Engineer: The surface this nanobody covers is a mostly helical face, with adjoining loops, on an HPr family phosphocarrier protein from Eubacteriales.

Target: MTTYEIHLDTVQNFSDYIYMLEHFSFRGMIRAGKCYMEPGDLISLFECALGDTFLLQINCGDRDELDALEEYLRQTGLLLEYRCIA

Starting nanobody: QVQLQESGGGLVQAGGSLRLSCAASGSIFSHNIMGWYRQAPGKQRELVAAISRSGKTLYANSVKGRFTISRDNAANTVYLQMNSLKPEDTAVYYCNVLTLEGGRLRGPYWGQGTQVTVSS

Computed backbone of the complex, before any changes:
């Protein structure tokens, strides 16, 4: 399980996040303070996490997909920090 | 089914103001996001502003400080106050709603659009 700290502050950030959901295959959870939600729950994300940071926890076992996702998150500026958990 | 009707578009001089309204009817669930998009000729539709039921807002950088989104939850109506209009704001403006039903996203549902033309 890999945990990413994600930043959603702008229209571009939100658009890039939606693109991520459409083009990458993963299973995970979002933790935003005390809120827990599915990565695709854009409405709760908008309510709980917009203009702030949240944790995206991913259970994807495919290393190539994880590497591609990480590069995408870095290139778009969505990624603030990540922690690889063994 | 959700139906959306935009109004308030028109022709205005640069530096002027317009207020767009969009009334939503039908099966609008209590948890939703309403938004305004625009599409200029030959360009892709782009998000201008969005607002949640609780009043959280998001703006495109090109309109921050000039446009204000608001909503009337009792009327299921979203507004876009557009000030300091520029010719590059010329576009068809669409409202939409994105809603949750049983934990699943529904929509976006779109209106027919309203033309905004800003002359120099």
């Amino acid at each position: 399980m890999t945990t990413y700290e994600i930043h959603l502050d702008t229209v571009q950030n939100f658009s890039d996040y939606i693109y991520m959901l459409e083009h990458f295959s993963f299973r995970g959870m979002i933790r935003a303070g005390k809120c827990y939600m599915e990565p695709g729950d854009l409405i709760s994300l908008f309510e709980c996490a917009l203009g702030d940071t949240f944790l995206l926890q991913i259970n994807c076992g495919d290393r190539d997909e994880l590497d591609a996702l990480e590069e995408y998150l870095r290139q778009t500026g969505l990624l603030l920090e990540y922690r690889c958990i063994a | 089914q959700v139906q959306l009707q935009e109004s308030g578009g028109g022709l205005v001089q640069a530096g002027g103001s317009l207020r767009l309204s969009c009334a939503a009817s039908g099966s609008i669930f209590s948890h939703n996001i309403m938004g305004w998009y625009r599409q200029a000729p030959g360009k892709q539709r782009e998000l201008v502003a969005a607002i949640s039921r609780s009043g959280k807002t998001l703006y495109a950088n090109s309109v921050k400080g000039r446009f204000t989104i608001s909503r009337d939850n009792a009327a299921n109506t979203v507004y876009l106050q557009m000030n300091s209009l520029k010719p590059e704001d010329t576009a068809v403006y669409y409202c939409n709603v994105l809603t949750l039903e049983g934990g699943r996203l529904r929509g976006p549902y779109w209106g027919q659009g309203t033309q905004v033309t800003v002359s120099s």

Analyst: Structures and binding effects here are all computed, not measured. Numbering is sequential along each chain, and every replacement is in the binder. The starting design has no dependable placement on the target.

Engineer: Does the I51W+L105I mutant lose predicted affinity?

Analyst: Yes, predicted affinity is lost. Neither it nor the start docks convincingly, so contacts cannot explain these CDR2 and CDR3 changes.

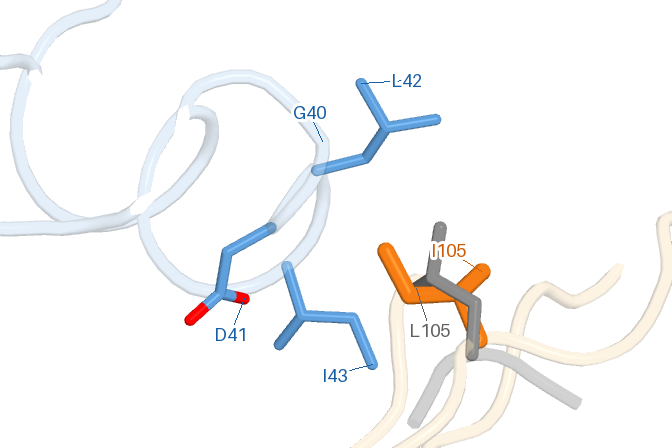
L105I near target D41, L42 and I43, with the old side chain gray, the new orange and target residues blue. Each close-up shows one of several predicted models, with close polar atoms joined by dashes; the text follows the consensus of the predictions, so the two can differ.

Engineer: Can S54T+L98Y+L105P out-bind the start?

Analyst: No, it roughly ties in the prediction. Its placement is still uncertain, so we keep the start.

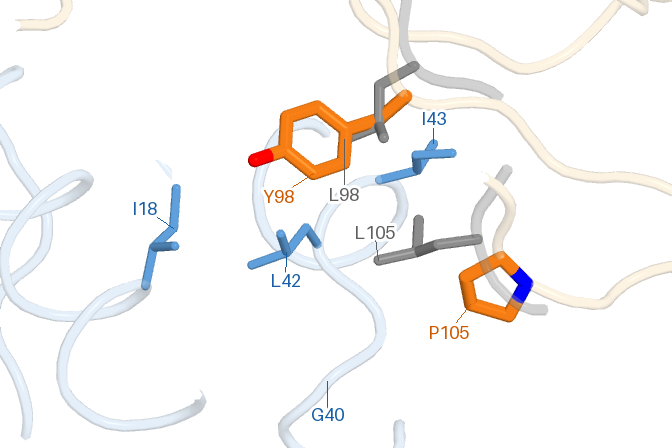
L98Y and L105P near target I18, L42 and I43.

Engineer: Good or bad for binding: S52G+L100H?

Analyst: Good, as modelled, and it becomes the best design so far. A defined pose appears: H100 in CDR3 hydrogen-bonds to target D41 and rests against I43, while G52 in CDR2 grazes target F46 and E47. Either replacement could be responsible.

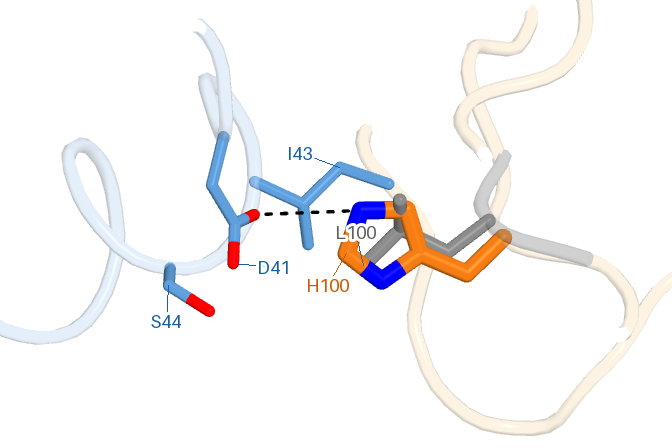
L100H near target D41, I43 and S44.

Engineer: With I51Y+L58I, is binding tightened or loosened?

Analyst: Greatly loosened, by the look of the prediction, with no reliable pose. Binder I51 only brushes target F46, but L58 nestles among target T10, V11, F14, F46 and L50. Isoleucine's earlier branching may fit poorly there, or tyrosine may crowd CDR2.

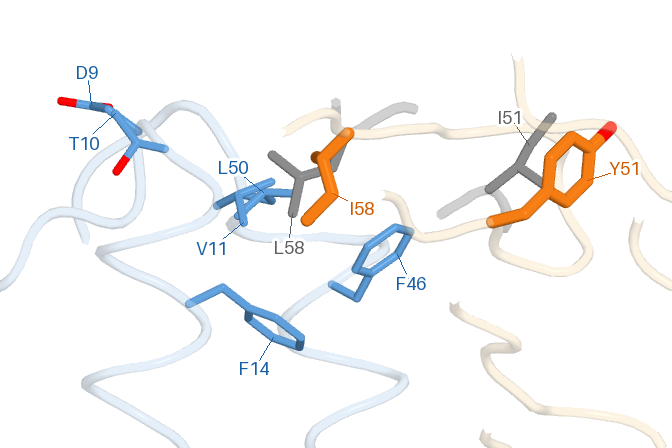
L58I and I51Y near target V11, F14, F46 and L50.

Engineer: Is the binder improved by N32H+H100L+R106E?

Analyst: It appears not; predicted binding worsens and the pose becomes uncertain. Leucine cannot make H100's hydrogen bond to target D41, but the cause is unresolved. Binder N32 only skims target I43 and E47, and R106 has no lasting contact.

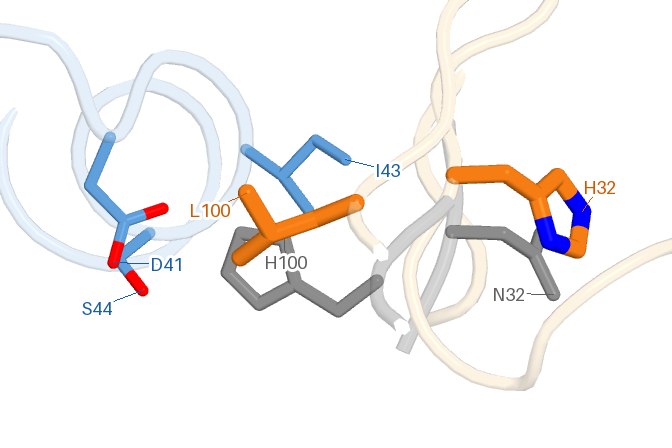
H100L and N32H near target D41, I43 and S44.

Engineer: Does N32H+T99D+H100L lose affinity?

Analyst: No, it gains predicted affinity and is now the best design so far. The pose shifts. L100 trades the hydrogen bond for hydrophobic packing against target F14, L42 and I43, H32 leans on I43, and D99 gives up threonine's light touch there. Binder Y59 gains a backbone hydrogen bond with target V11, and K64 a salt bridge with target D9, while K56 and L98 lose some packing. The previous mutant shares two of these replacements, so their effect evidently depends on positions 99 and 106.

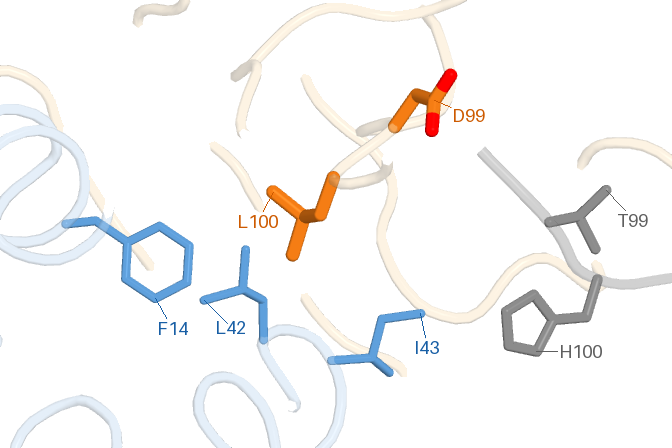
H100L and T99D near target F14, L42 and I43, with the old binder laid onto the new pose.

Engineer: Can A50R+S54N out-bind that design?

Analyst: No, it is predicted to fall far short, with no settled placement. Binder A50 sits against target F46, probably leaving little room for a long, charged arginine. S54 hydrogen-bonds to target E47 through both backbone and side chain, which asparagine may not reproduce.

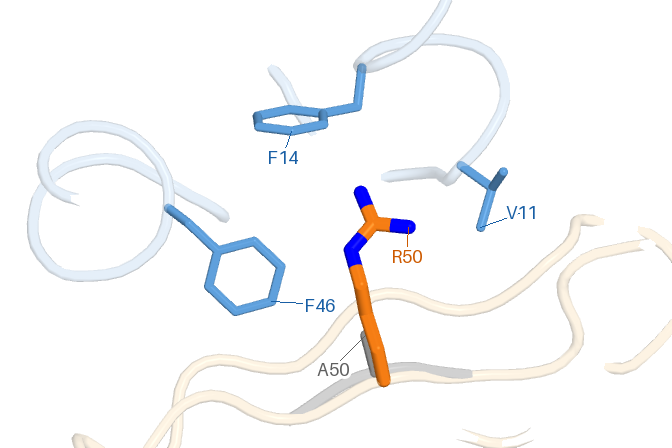
A50R near target V11, F14 and F46, laid onto the earlier pose.

Engineer: Good or bad for binding: S54N+L98T+G102P?

Analyst: Very bad, in the prediction, and docking is again uncertain. Besides changing S54, it shortens L98, which lies against target F46, and stiffens CDR3 where G102 grazes target E22.

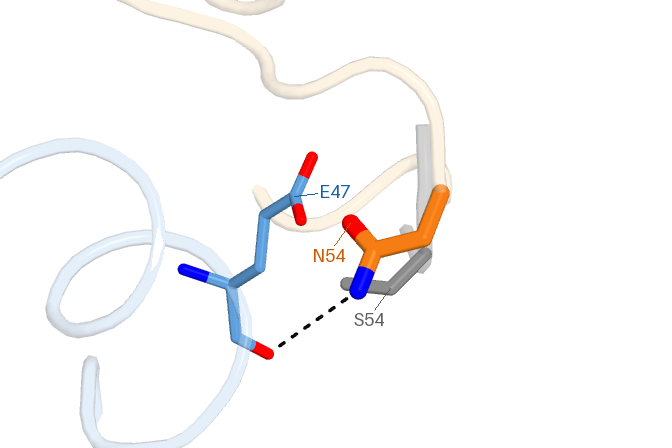
S54N near target E47.

Engineer: And with S54N+G103P, tightened or loosened?

Analyst: Predicted binding is much looser, and the pose dissolves. G103 lightly touches target I18 and E22, and proline may restrict that turn. S54N is common to these three large losses, making it a suspect, but it never appears alone.

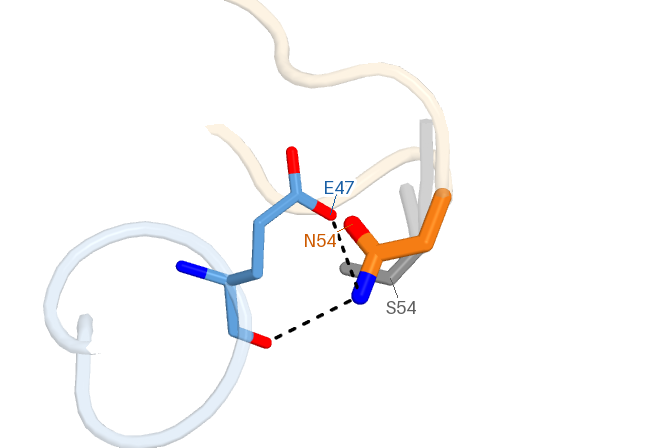
S54N near target E47.

Engineer: Is the binder improved by G52Y+L105Y?

Analyst: It appears not; modelled binding worsens sharply, without a credible pose. G52 lies beside target F46 and E47, and L105 fits against target F14, S15 and I18. An aromatic ring may be too bulky at either spot.

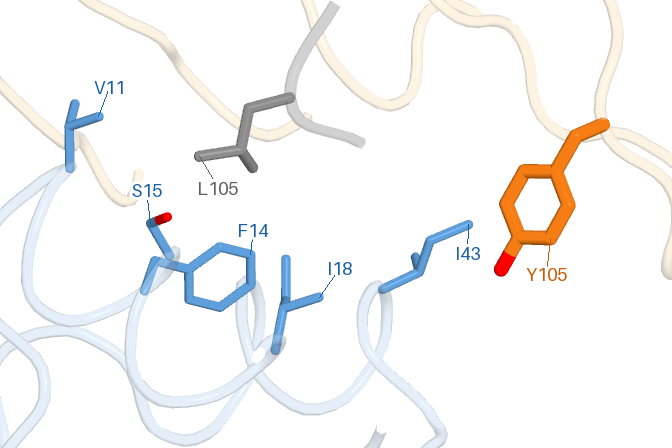
L105Y near target F14, S15 and I18, laid onto the earlier pose.

Engineer: Does R53Q+R106E lose affinity?

Analyst: No, it gains predicted affinity, becoming the best design so far. Q53 keeps arginine's backbone hydrogen bond to target E47, and position 106 still has no stable contact. Elsewhere, binder L100 adds packing against target F46, and E101 meets target I43 as H32 leaves it. The benefit may be indirect, through how the loops settle. R106E also appears in an earlier losing mutant, so it is no guarantee.

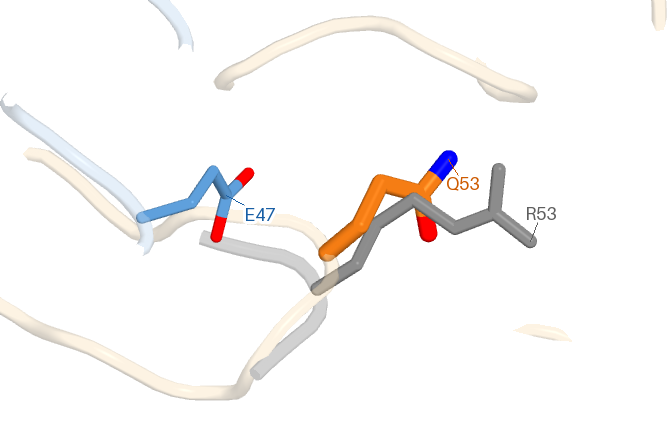
R53Q near target E47.

Engineer: Can I51K+S54D out-bind it?

Analyst: No, it falls far short in the prediction and has no trustworthy pose. Aspartate puts a negative charge where serine hydrogen-bonds to target E47, which should repel. Lysine also replaces a hydrophobic residue at the edge of target F46.

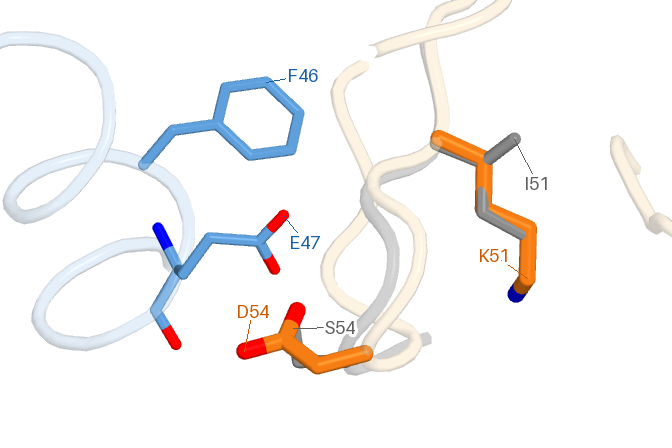
S54D and I51K near target F46 and E47, laid onto the earlier pose.

Engineer: Good or bad for binding: S54R+L100R?

Analyst: Very bad, as computed. R54 keeps the backbone bond and packing with target E47 but loses the side-chain bond. R100 only skims target G40, L42 and I43, where leucine sat snugly against F14, L42, I43 and F46. In the shifted pose, binder I33 gains target I43, but E101 and L105 lose packing. A charge probably suits this hydrophobic patch poorly.

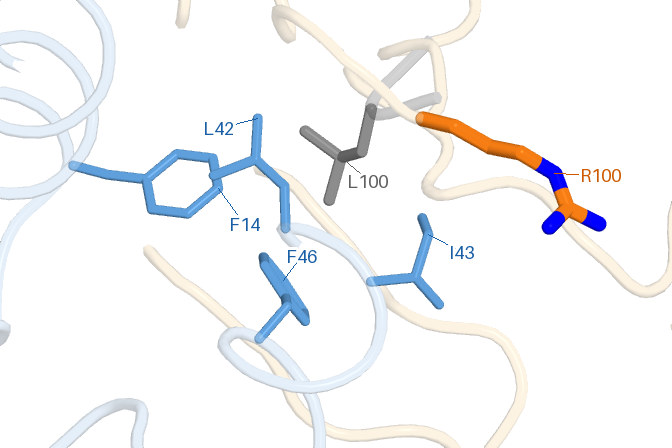
L100R near target F14, L42, I43 and F46.

Engineer: With G52S+Q53S+E101R, is binding tightened or loosened?

Analyst: Considerably loosened, the prediction suggests. S52 adds packing against target F46 and a hydrogen bond to E47, yet binder positions 53 and 54 lose their backbone bonds to E47. K56 loses its bond to target L50's backbone, A60 leaves target V11, and R101 leaves target I43. One new bond may come at the cost of the loop's wider fit.

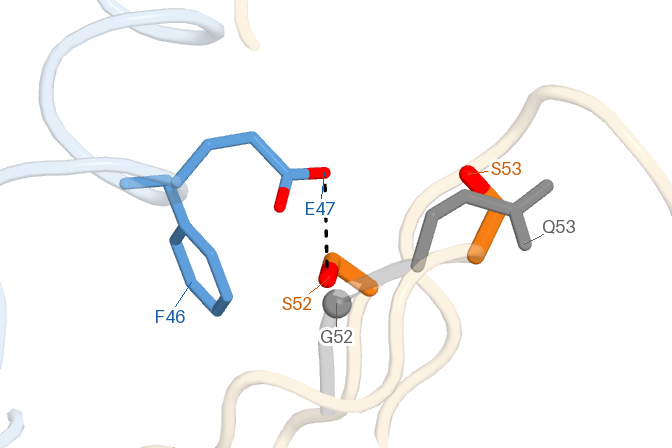
G52S and Q53S near target F46 and E47.

Engineer: Is the binder improved by I33V+I51G+L58Y?

Analyst: It appears not; predicted binding drops steeply and the placement is unclear. Shrinking I33 in CDR1 and I51 may uncover target F46, while tyrosine may overfill the space L58 occupies.

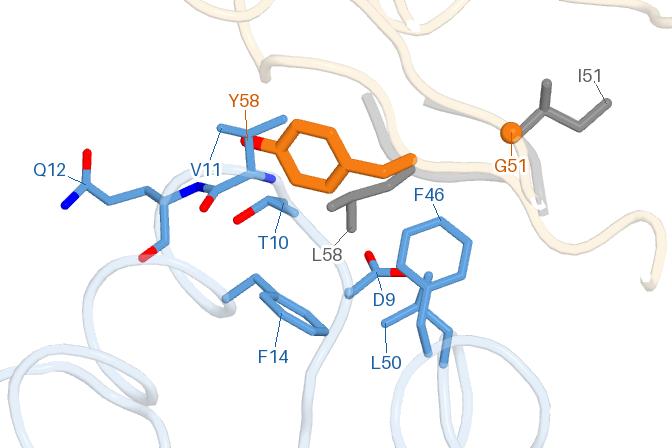
L58Y and I51G near target V11, F14, F46 and L50, laid onto the earlier pose.

Engineer: Does Q53R+E106H lose affinity?

Analyst: Yes, a great deal of predicted affinity is lost, although R53 keeps the backbone bond to target E47 and position 106 still makes no lasting contact. Binder R104 gains a salt bridge with target E22, and L98 and D99 gain packing. However, K64 loses target D9, L100 loses F14, and K56 stops packing against E47. The local contacts do not explain this rearrangement.

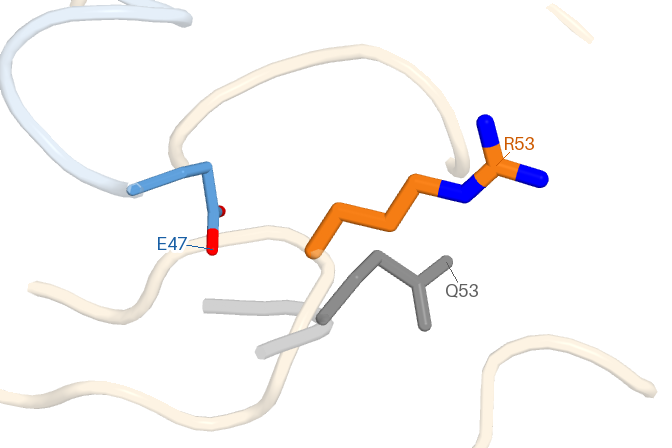
Q53R near target E47.

Engineer: Can I33T+G52R+L100F out-bind the best design so far?

Analyst: No, it is predicted to fall far short, with no dependable pose. Threonine brings polarity against target F46, arginine adds bulk beside it, and phenylalanine may not fit leucine's hydrophobic niche. Their effects cannot be separated.

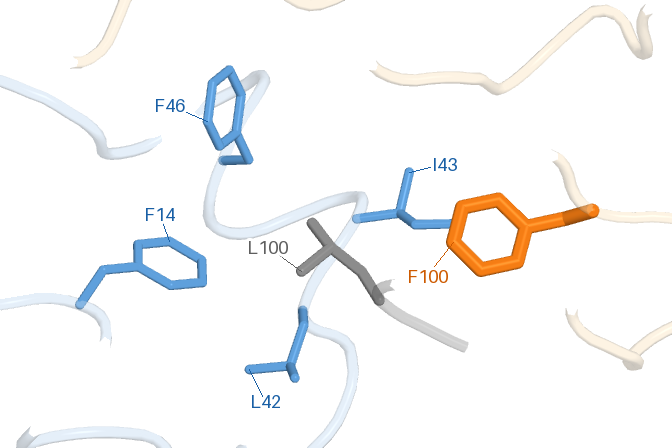
L100F near target F14, L42, I43 and F46, laid onto the earlier pose.

Engineer: Good or bad for binding: L58S+Y59L?

Analyst: Very bad, in the model. L59 keeps the backbone bond with target V11. S58 hydrogen-bonds to the backbone of target D9, T10 and V11, but retains leucine's packing only with F46 and L50. Binder K56's packing moves from target E47 to L50, A60 loses V11, and L100 loses F46. Polar bonds seem a poor substitute for hydrophobic filling here.

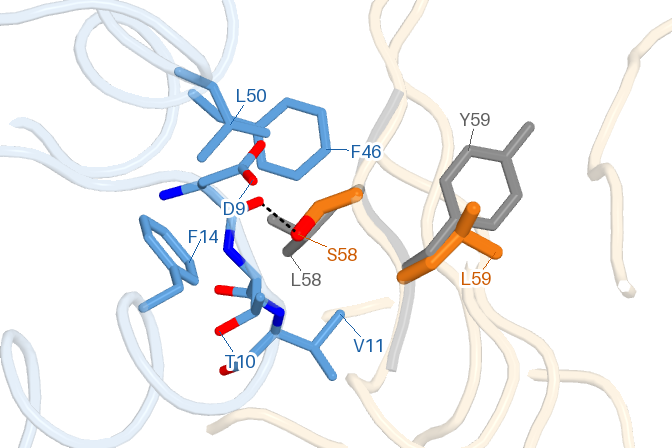
L58S and Y59L near target D9, T10, V11, F46 and L50.

Engineer: Which design is best overall?

Analyst: The one carrying N32H+S52G+R53Q+T99D+R106E, with leucine restored at 100. It has a confident modelled interface and is predicted to bind far better than the start.

Its sequence: QVQLQESGGGLVQAGGSLRLSCAASGSIFSHHIMGWYRQAPGKQRELVAAIGQSGKTLYANSVKGRFTISRDNAANTVYLQMNSLKPEDTAVYYCNVLDLEGGRLEGPYWGQGTQVTVSS

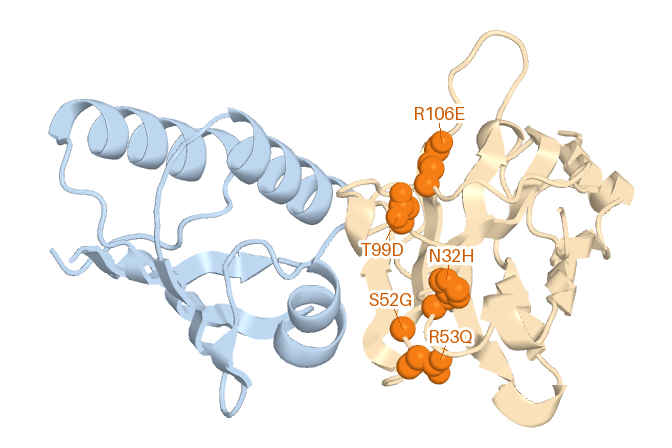
The final complex, with the target pale blue, the binder pale orange and side chains that differ from the start as orange spheres.

Engineer: What does this target want from a binder?

Analyst: The predictions favor hydrophobic cover for target V11, F14, I18, L42, I43, F46 and L50. Binder leucines at 58, 100 and 105 supply much of it, helped by I33 and A50 against F46, and by framework L47 and A60 against V11.

Around that patch they favor well-placed polar contacts. Target E47 takes backbone hydrogen bonds from binder Q53 and S54, plus one from serine's small hydroxyl. Binder K56 and Y59 bond to the target's backbone, and K64 pairs with target D9. Glycine at 52 and glutamate at 106 accompany the best result, though neither is isolated.

They disfavor mutants with bulk at binder 50 to 52, asparagine or a charge at 54, proline at 102 or 103, a substitute for L58, or arginine or phenylalanine at 100. Since replacements always come in groups, these are warnings about combinations rather than verdicts on single residues.